The target is the zebrafish E3 ubiquitin-protein ligase MYLIP-A.

Target sequence: MLCHVTRPDAVVMEIEVDAKANGEDCLNKVCRKLGIIEVDYFGLQFSGSKGENLWLNLRNRISQQMDNLTPCRLRLRVKFFVEPHLILQEQTRHLFFMHVKEDLHRGHLRMCSEQAQELSALLAQAEFGDYNQNTAKYWYTELCGSEPNQTTINSIIAKHKALEGLSQASVEYQALQLVSSLEHYGVEWHWARDAEAQRLAIGVGPEGIAICRDDFSLVNRISYPIIQIATQSGKSVYLTVTKESSDSVVLLFKLISNRAASGLYRAITETHAFYRCDT

Starting nanobody sequence: EVQLVESGGGVVQPGGSLRLSCAASGFTFSDHYLYWYRQAAGIERELIASITSGGSTNYVDSVKGRFTISRDNSENTMYLQMNSLRAEDTGLYYCTANMHTWTFTKGTMYDYWGQGTLVTVSS

Backbone model:
């Protein structure tokens, strides 16, 4: 069975696996070819028939999870984010950086204007190198609007010049350090509806679950210690949580498909297990 | 209480037919994907057929064209029509639905399975 695996930097790898291979077999082959020993941070994603972004279950056969196997189309993505200083390999940090860069384009991470200016300079140094006045006018529009004012541009230029001589790896690390301090770093987003059909963005992260409106403004946080039970049933995910009164309440999230509901359920249970680290 | 009860297994000659049933209760049947698995002696349980909540079906190659999965949402029952049975179809047949529960305080997971129904294909 032939798999086309797209890396976070958009490079496509061709990976052959046995017809009965599970997801782990494919992930291990990808990581081996990339020289990555830190396999536990990564997973493989695919698209569902309703446009869902789904994690391949690593313990199950690929052929039983995918709608199309000729070729099997997968994306290598970071599944579990950690503080950048805990990452051992430069190649692993590079893949984290490329993943985070994509998330920045989608607007899922909130930052103040000073952080956006600093990050813009780091991104420019990483992609284009040292400041160059002849081309710089095109580098800084990504995070600071399409036409930032001259005061903002001058601030970014000053920050970019201060990075002169720094390697791509060094500034990618600095960018990851900055991004790791932002709200929602390492948070996986799932679209859902509540019991009253109100649209929600459900963020599953290292510390728990963020319930947000569709503009990502926070409505509520649920830490893992107050969650008693998670149940996936059809298109629904139920969470039984402890109230301040010590009674229980059941929260309902309805998703677009059974696969999406399974995805949210697995995100909650697997993220909790990963960051608990069997301690 | 979630329950899944398989029936319709038995002994049949090669080339024969059987119809399995899975009676379900304790959940909203029409909202769920449903699955038939089989387990031959000494082998892991394998998925053989699935049906979505919308009625779309999928089969493994070894049963495609011989087996037909269907559902009756008014009766909360799923079926597996098995035709042109072969000796390698012998095994314990299970139904399940896409339901999973995790208990955070105990760190345990469970899925919902029926008890199974035995199909024996012998000459």
């Amino acid at each position: 069975m032939l798999c086309h695996v797209t890396r976070p930097d958009a490079v496509v790898m061709e990976i052959e696996v046995d017809a009965k291979a599970n997801g782990e077999d494919c992930l291990n082959k990808v990581c081996r070819k990339l020289g990555i020993i830190e396999v536990d941070y990564f997973g493989l994603q695919f698209s569902g028939s309703k446009g869902e972004n789904l994690w391949l279950n690593l313990r199950n056969r690929i052929s039983q999870q995918m709608d199309n196997l000729t070729p099997c189309r997968l994306r290598l993505r970071v599944k579990f984010f950690v503080e950048p200083h805990l990452i051992l390999q430069e190649q692993t940090r590079h893949l984290f950086f490329m993943h985070v860069k994509e998330d920045l384009h989608r607007g899922h991470l909130r930052m103040c204007s000073e952080q956006a200016q600093e990050l813009s300079a780091l991104l420019a140094q990483a992609e284009f190198g040292d400041y160059n006045q002849n081309t710089a006018k095109y580098w800084y529009t990504e995070l600071c609007g399409s036409e930032p004012n001259q005061t903002t541009i001058n601030s970014i230029i000053a920050k970019h010049k201060a990075l002169e001589g720094l390697s791509q790896a060094s500034v990618e690390y600095q960018a990851l350090q900055l991004v790791s301090s932002l709200e929602h770093y390492g948070v996986e987003w799932h679209w859902a509806r509540d019991a009253e059909a109100q649209r929600l963005a459900i963020g599953v992260g290292p510390e728990g679950i963020a319930i947000c409106r569709d503009d990502f403004s926070l409505v509520n946080r649920i830490s893992y210690p107050i969650i008693q039970i998670a149940t996936q049933s059809g298109k629904s995910v139920y969470l039984t949580v402890t109230k301040e009164s010590s009674d229980s309440v059941v929260l309902l999230f309805k998703l677009i498909s059974n696969r999406a509901a399974s995805g949210l359920y697995r995100a909650i249970t697997e993220t909790h297990a990963f960051y608990r680290c069997d301690t | 209480e979630v329950q899944l009860v398989e029936s319709g297994g038995g002994v049949v000659q090669p080339g024969g037919s059987l119809r399995l049933s899975c009676a379900a209760s304790g959940f909203t049947f029409s909202d769920h994907y449903l699955y038939w698995y089989r387990q031959a002696a000494g082998i892991e349980r394998e998925l053989i057929a699935s049906i979505t909540s919308g009625g779309s079906t999928n089969y493994v190659d070894s049963v495609k064209g011989r087996f037909t999965i269907s559902r009756d949402n008014s009766e909360n029952t799923m079926y597996l029509q098995m035709n042109s049975l072969r000796a390698e179809d012998t095994g314990l047949y299970y139904c399940t639905a896409n339901m999973h529960t995790w208990t955070f305080t105990k760190g345990t997971m469970y899925d919902y399975w029926g008890q199974g129904t035995l199909v024996t294909v012998s000459s």

Every structure and outcome below is a computed view of the interface, and none has been measured in a laboratory.

After the first step, H32S/T101F, the binder is predicted to bind more loosely. In the parent, His32 of CDR1 lies against the target's Ser233 and Gly234 and hydrogen-bonds to both, while Thr101 of CDR3 hydrogen-bonds to the target's Thr231. Serine has a shorter reach and phenylalanine has no hydroxyl, so either mutation could be responsible. The variant cannot be placed reliably on the target.

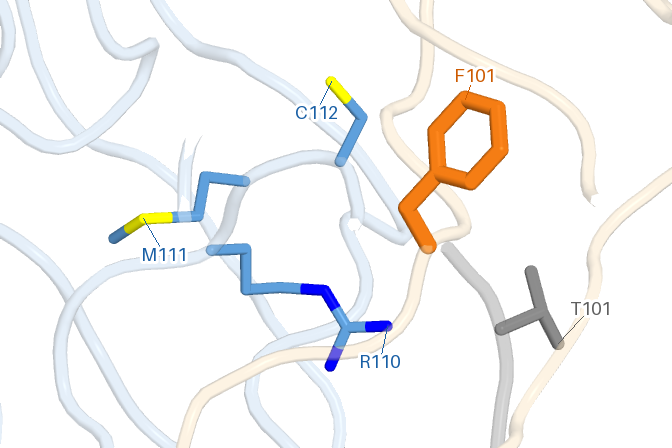
T101F is shown near target Arg110, Met111 and Cys112, with the parent overlaid on the new pose, the old side chain gray, the new one orange and target residues blue. The close-ups each come from a single predicted structure, whose polar contacts are dashed; only those that persist from model to model count as bonds in the text.

With H32S/M99H in place, the modelled binder probably engages the target less well than the parent, still the starting design. Along with the shortening at position 32, the flexible Met99, which rests on target Ser233, becomes a polar ring. No dependable pose emerges to show which change matters.

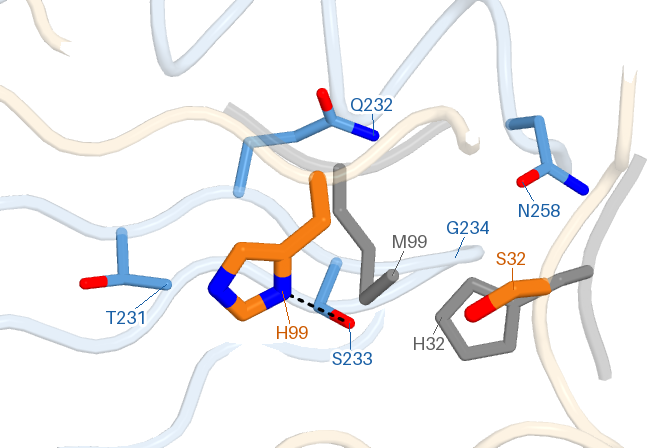
H32S/M99H is shown with target Thr231 to Gly234 and Asn258.

With T101F/F104H, affinity is expected to decrease. The parent's Phe104 nestles among target residues that include Ile227, Ile229, Ala230, Ile268 and His272, a largely nonpolar patch that may suit histidine poorly. The Thr101 hydroxyl goes too, however, and the new pose is too uncertain to separate the effects.

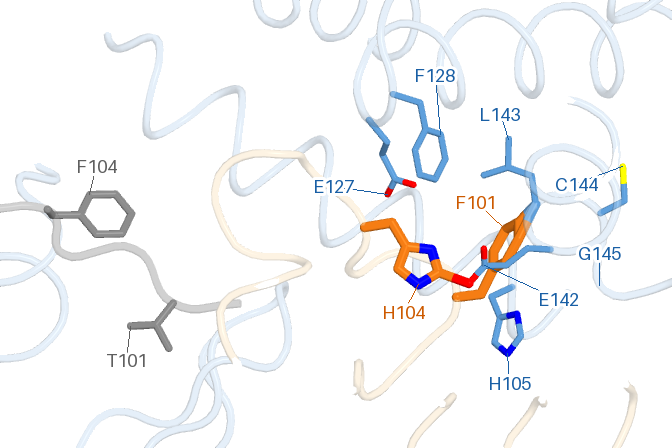
T101F/F104H is overlaid on the parent, near target His105, Glu127 and Phe128.

After H32N/K106E, the binder is predicted to bind tighter, and this variant becomes the parent. Asn32 gives up histidine's packing but keeps the hydrogen bonds to target Ser233 and the Gly234 backbone, suggesting that the ring is dispensable. Binder position 106 makes no lasting contact as either lysine or glutamate, so the contacts do not explain the gain.

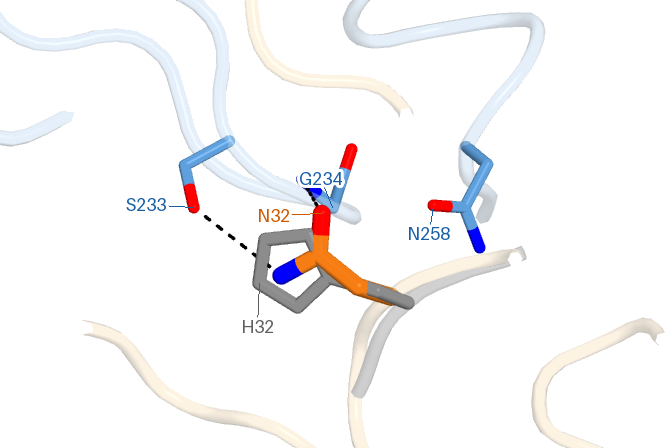
H32N is shown with target Ser233, Gly234 and Asn258.

With T101I in place, predicted engagement is far worse than the parent's, and no reliable pose remains. Isoleucine keeps threonine's branched shape but replaces its hydroxyl with an ethyl group. Because this mutation stands alone, it points to a need for the hydrogen bond to target Thr231, a lack of room, or both.

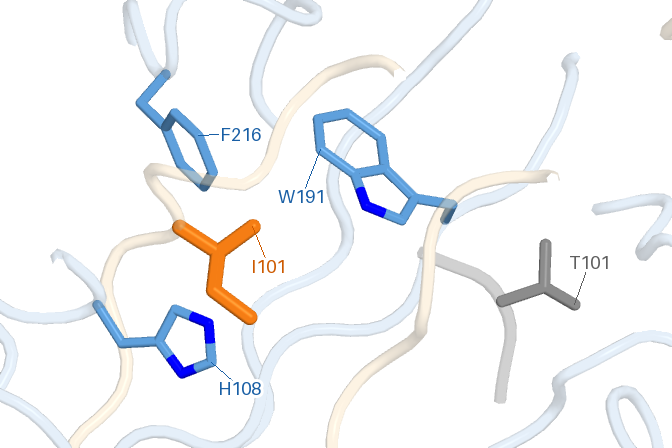
T101I is overlaid on the parent, near target His108, Trp191 and Phe216.

With D31K, affinity is expected to fall steeply. The parent's Asp31, in CDR1, forms a salt bridge with target Lys254. The variant has no settled pose, but a lysine here would set like charges side by side, plausibly turning attraction into repulsion.

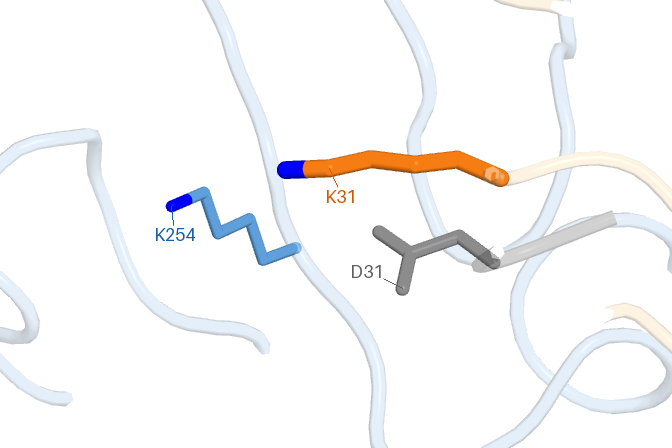
D31K is shown with target Lys254.

After M99Q/W102L, the binder is predicted to bind far more loosely, with no trustworthy placement. The parent's Trp102 pairs its backbone with target Ala230 and leans on the helix residues Tyr265 and Thr269. Leucine may be too small to cover that surface, although the more polar glutamine at binder position 99 could also contribute.

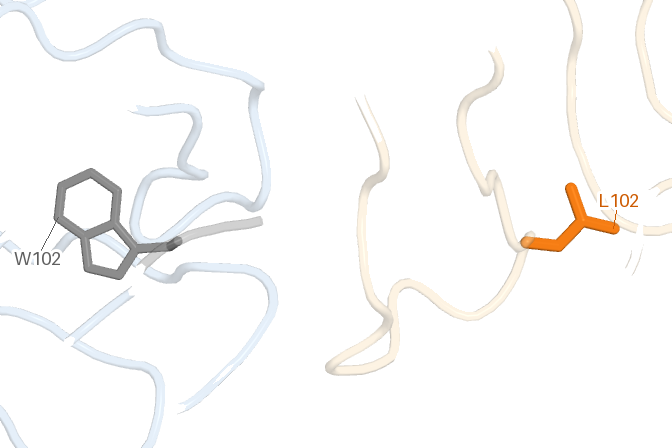
W102L is overlaid on the parent, with no target residue near enough to be drawn.

With M99I/H100R/T105P in place, the target is predicted to be engaged better than by the parent, and all three mutations are carried forward. Ile99 rests on target Ser233 as methionine did. Arg100 retains histidine's backbone pairing with target Gln232 and its packing against Tyr265, while its longer side chain adds hydrogen bonds to Gln232 and Ser262. Where Thr105 only grazed target Gln228, the backbone of Pro105 accepts a hydrogen bond from Arg276. The added bonds and a stiffer CDR3 may both help, but no mutation can be credited alone.

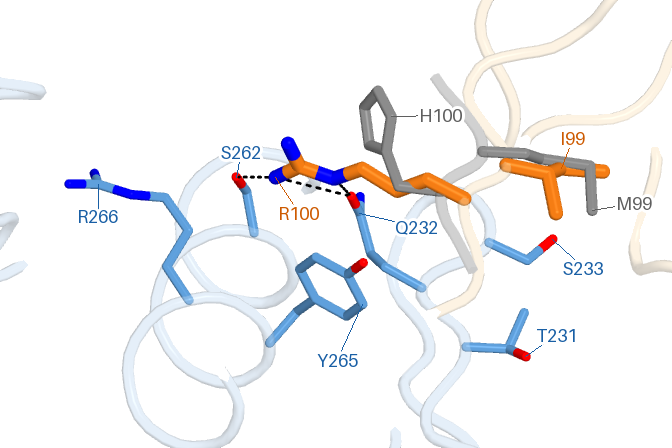
M99I/H100R is shown with target Gln232, Ser233, Ser262 and Tyr265.

With N98A, computed affinity decreases. The parent's Asn98 hydrogen-bonds to target Asn258 and pairs its backbone with Gly234. Ala98 keeps neither interaction and merely brushes target Gln232 to Gly234, which suggests that the polar side chain also holds this part of the CDR3 backbone in position.

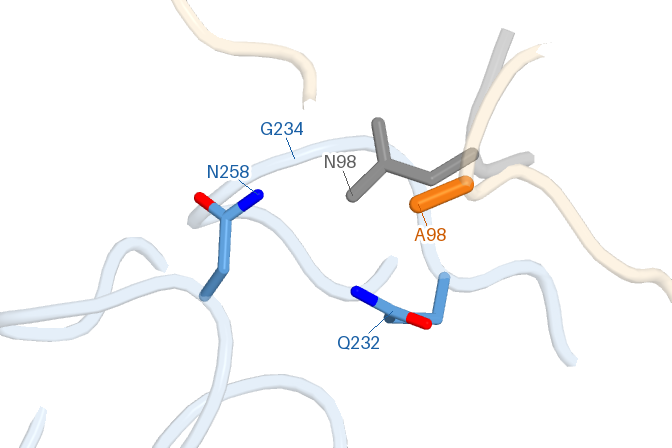
N98A is shown with target Gln232, Gly234 and Asn258.

After R100I/T101H, predicted binding is much looser, and the pose is unresolved. Isoleucine cannot reproduce arginine's side-chain hydrogen bonds to target Gln232 and Ser262, and histidine puts a ring where a small hydroxyl met Thr231. The result fits the earlier sensitivity of binder position 101 without isolating it.

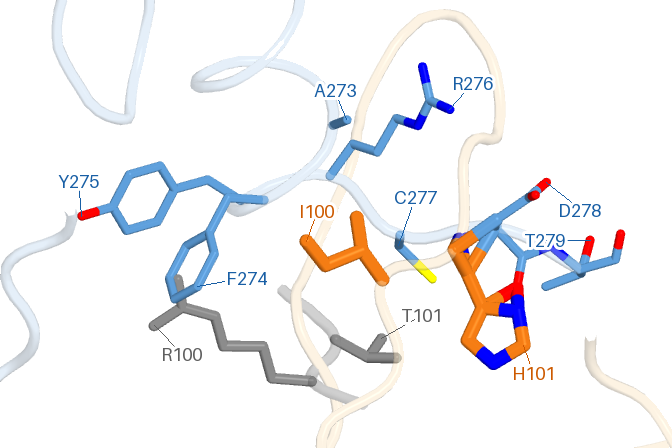
R100I/T101H is overlaid on the parent, near target Ala273 to Thr279.

With Y33L/N98D in place, modelled engagement is far better, and the variant becomes the parent. Leu33 lies against target Asn258 just as tyrosine did, and Asp98 preserves both the hydrogen bond to Asn258 and the backbone pairing with Gly234. These unchanged contacts do not explain so large a gain. A charged acceptor may make a stronger bond, or the smaller leucine may fit more comfortably.

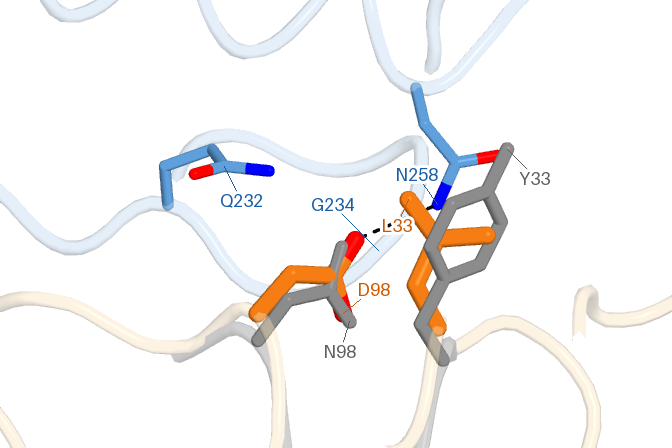
Y33L/N98D is shown with target Gln232, Gly234 and Asn258.

With D98S/T101I/F104W, affinity is expected to drop sharply, and no clear pose is found. T101I was very costly by itself in an earlier parent and may be sufficient here. The step therefore cannot tell whether Ser98 would reach target Asn258, or whether the patch that holds the binder's Phe104 has room for tryptophan.

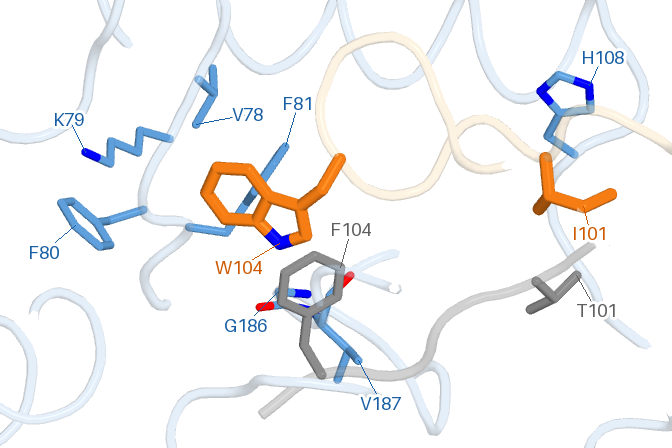
T101I/F104W is overlaid on the parent, near target Val78 to Phe81 and His108.

After W102Y/E106Y, the binder is predicted to bind about as before, and the parent is retained. Tyr102 keeps tryptophan's contacts with target Ala230, Tyr265 and Thr269, reaches His272, and adds hydrogen bonds along that helix. The binder's Arg100 and Thr101 also gain contacts, yet there is no net benefit. Position 106 bonds to target Arg276 through its backbone as either glutamate or tyrosine, which may explain its tolerance.

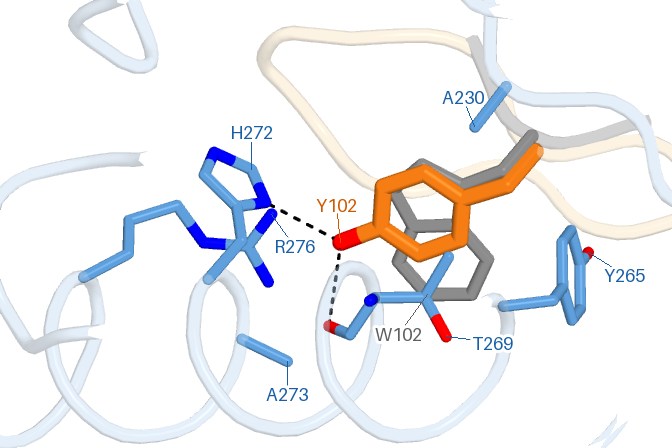
W102Y is shown with target Ala230, Tyr265, Thr269 and His272.

With D31W/I99H in place, the target is predicted to be engaged far worse than by the parent. Trp31 keeps a backbone hydrogen bond to target Asn258 but forfeits the salt bridge to Lys254. His99 still lies on target Ser233 and now hydrogen-bonds to it. Elsewhere, the binder's Leu47 and Asp98 pick up contacts with target Gln64 and Gln232, respectively, while its Thr101 and Glu106 lose their bonds to Thr231 and Arg276. The missing salt bridge is a plausible cause, in keeping with D31K, though His99 may share the responsibility.

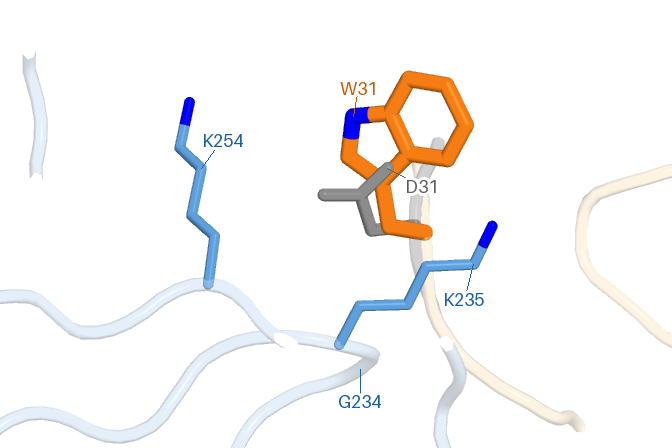
D31W is shown with target Gly234, Lys235 and Lys254.

The best design of the series carries H32N/Y33L/N98D/M99I/H100R/T105P/K106E. Its interface is modelled with confidence, and it is predicted to bind far better than the starting nanobody.

Its sequence: EVQLVESGGGVVQPGGSLRLSCAASGFTFSDNLLYWYRQAAGIERELIASITSGGSTNYVDSVKGRFTISRDNSENTMYLQMNSLRAEDTGLYYCTADIRTWTFPEGTMYDYWGQGTLVTVSS

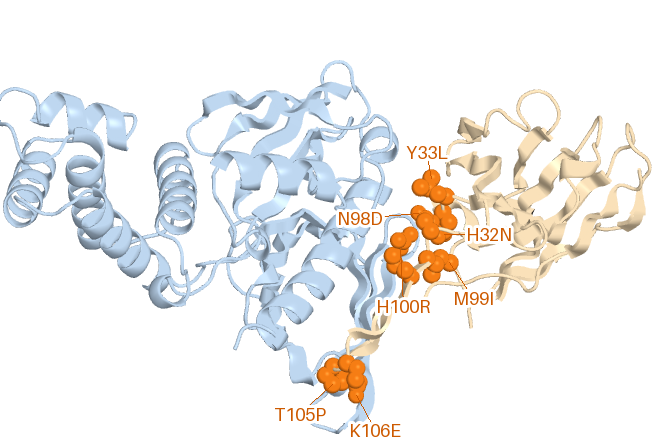
The whole final complex is shown with the target pale blue, the binder pale orange and the side chains that differ from the start as orange spheres.

The predictions favor a binder whose CDR3 backbone pairs with the target along Gln228 to Gly234, with CDR1 supporting one end. The clearest preferences come from single mutations: an acidic Asp31 facing target Lys254, a small, hydroxyl-bearing Thr101 facing Thr231, and a hydrogen-bonding side chain at position 98 facing Asn258, aspartate in the best design.

Combined mutations give less direct support to the binder's Asn32 and Ile99 at target Ser233, Leu33 at Asn258, Arg100 at Gln232 and Pro105 near Arg276. They also favor tryptophan or tyrosine at binder position 102 against the target helix, and Phe104 in the nonpolar patch, while position 106 appears permissive.

The changes to avoid are a positive charge at binder position 31, alanine at 98 and a larger nonpolar residue at 101. Tryptophan at 31, serine at 32, polar residues at 99, leucine at 102 and replacements for Phe104 are suspect, though they appear only alongside other mutations.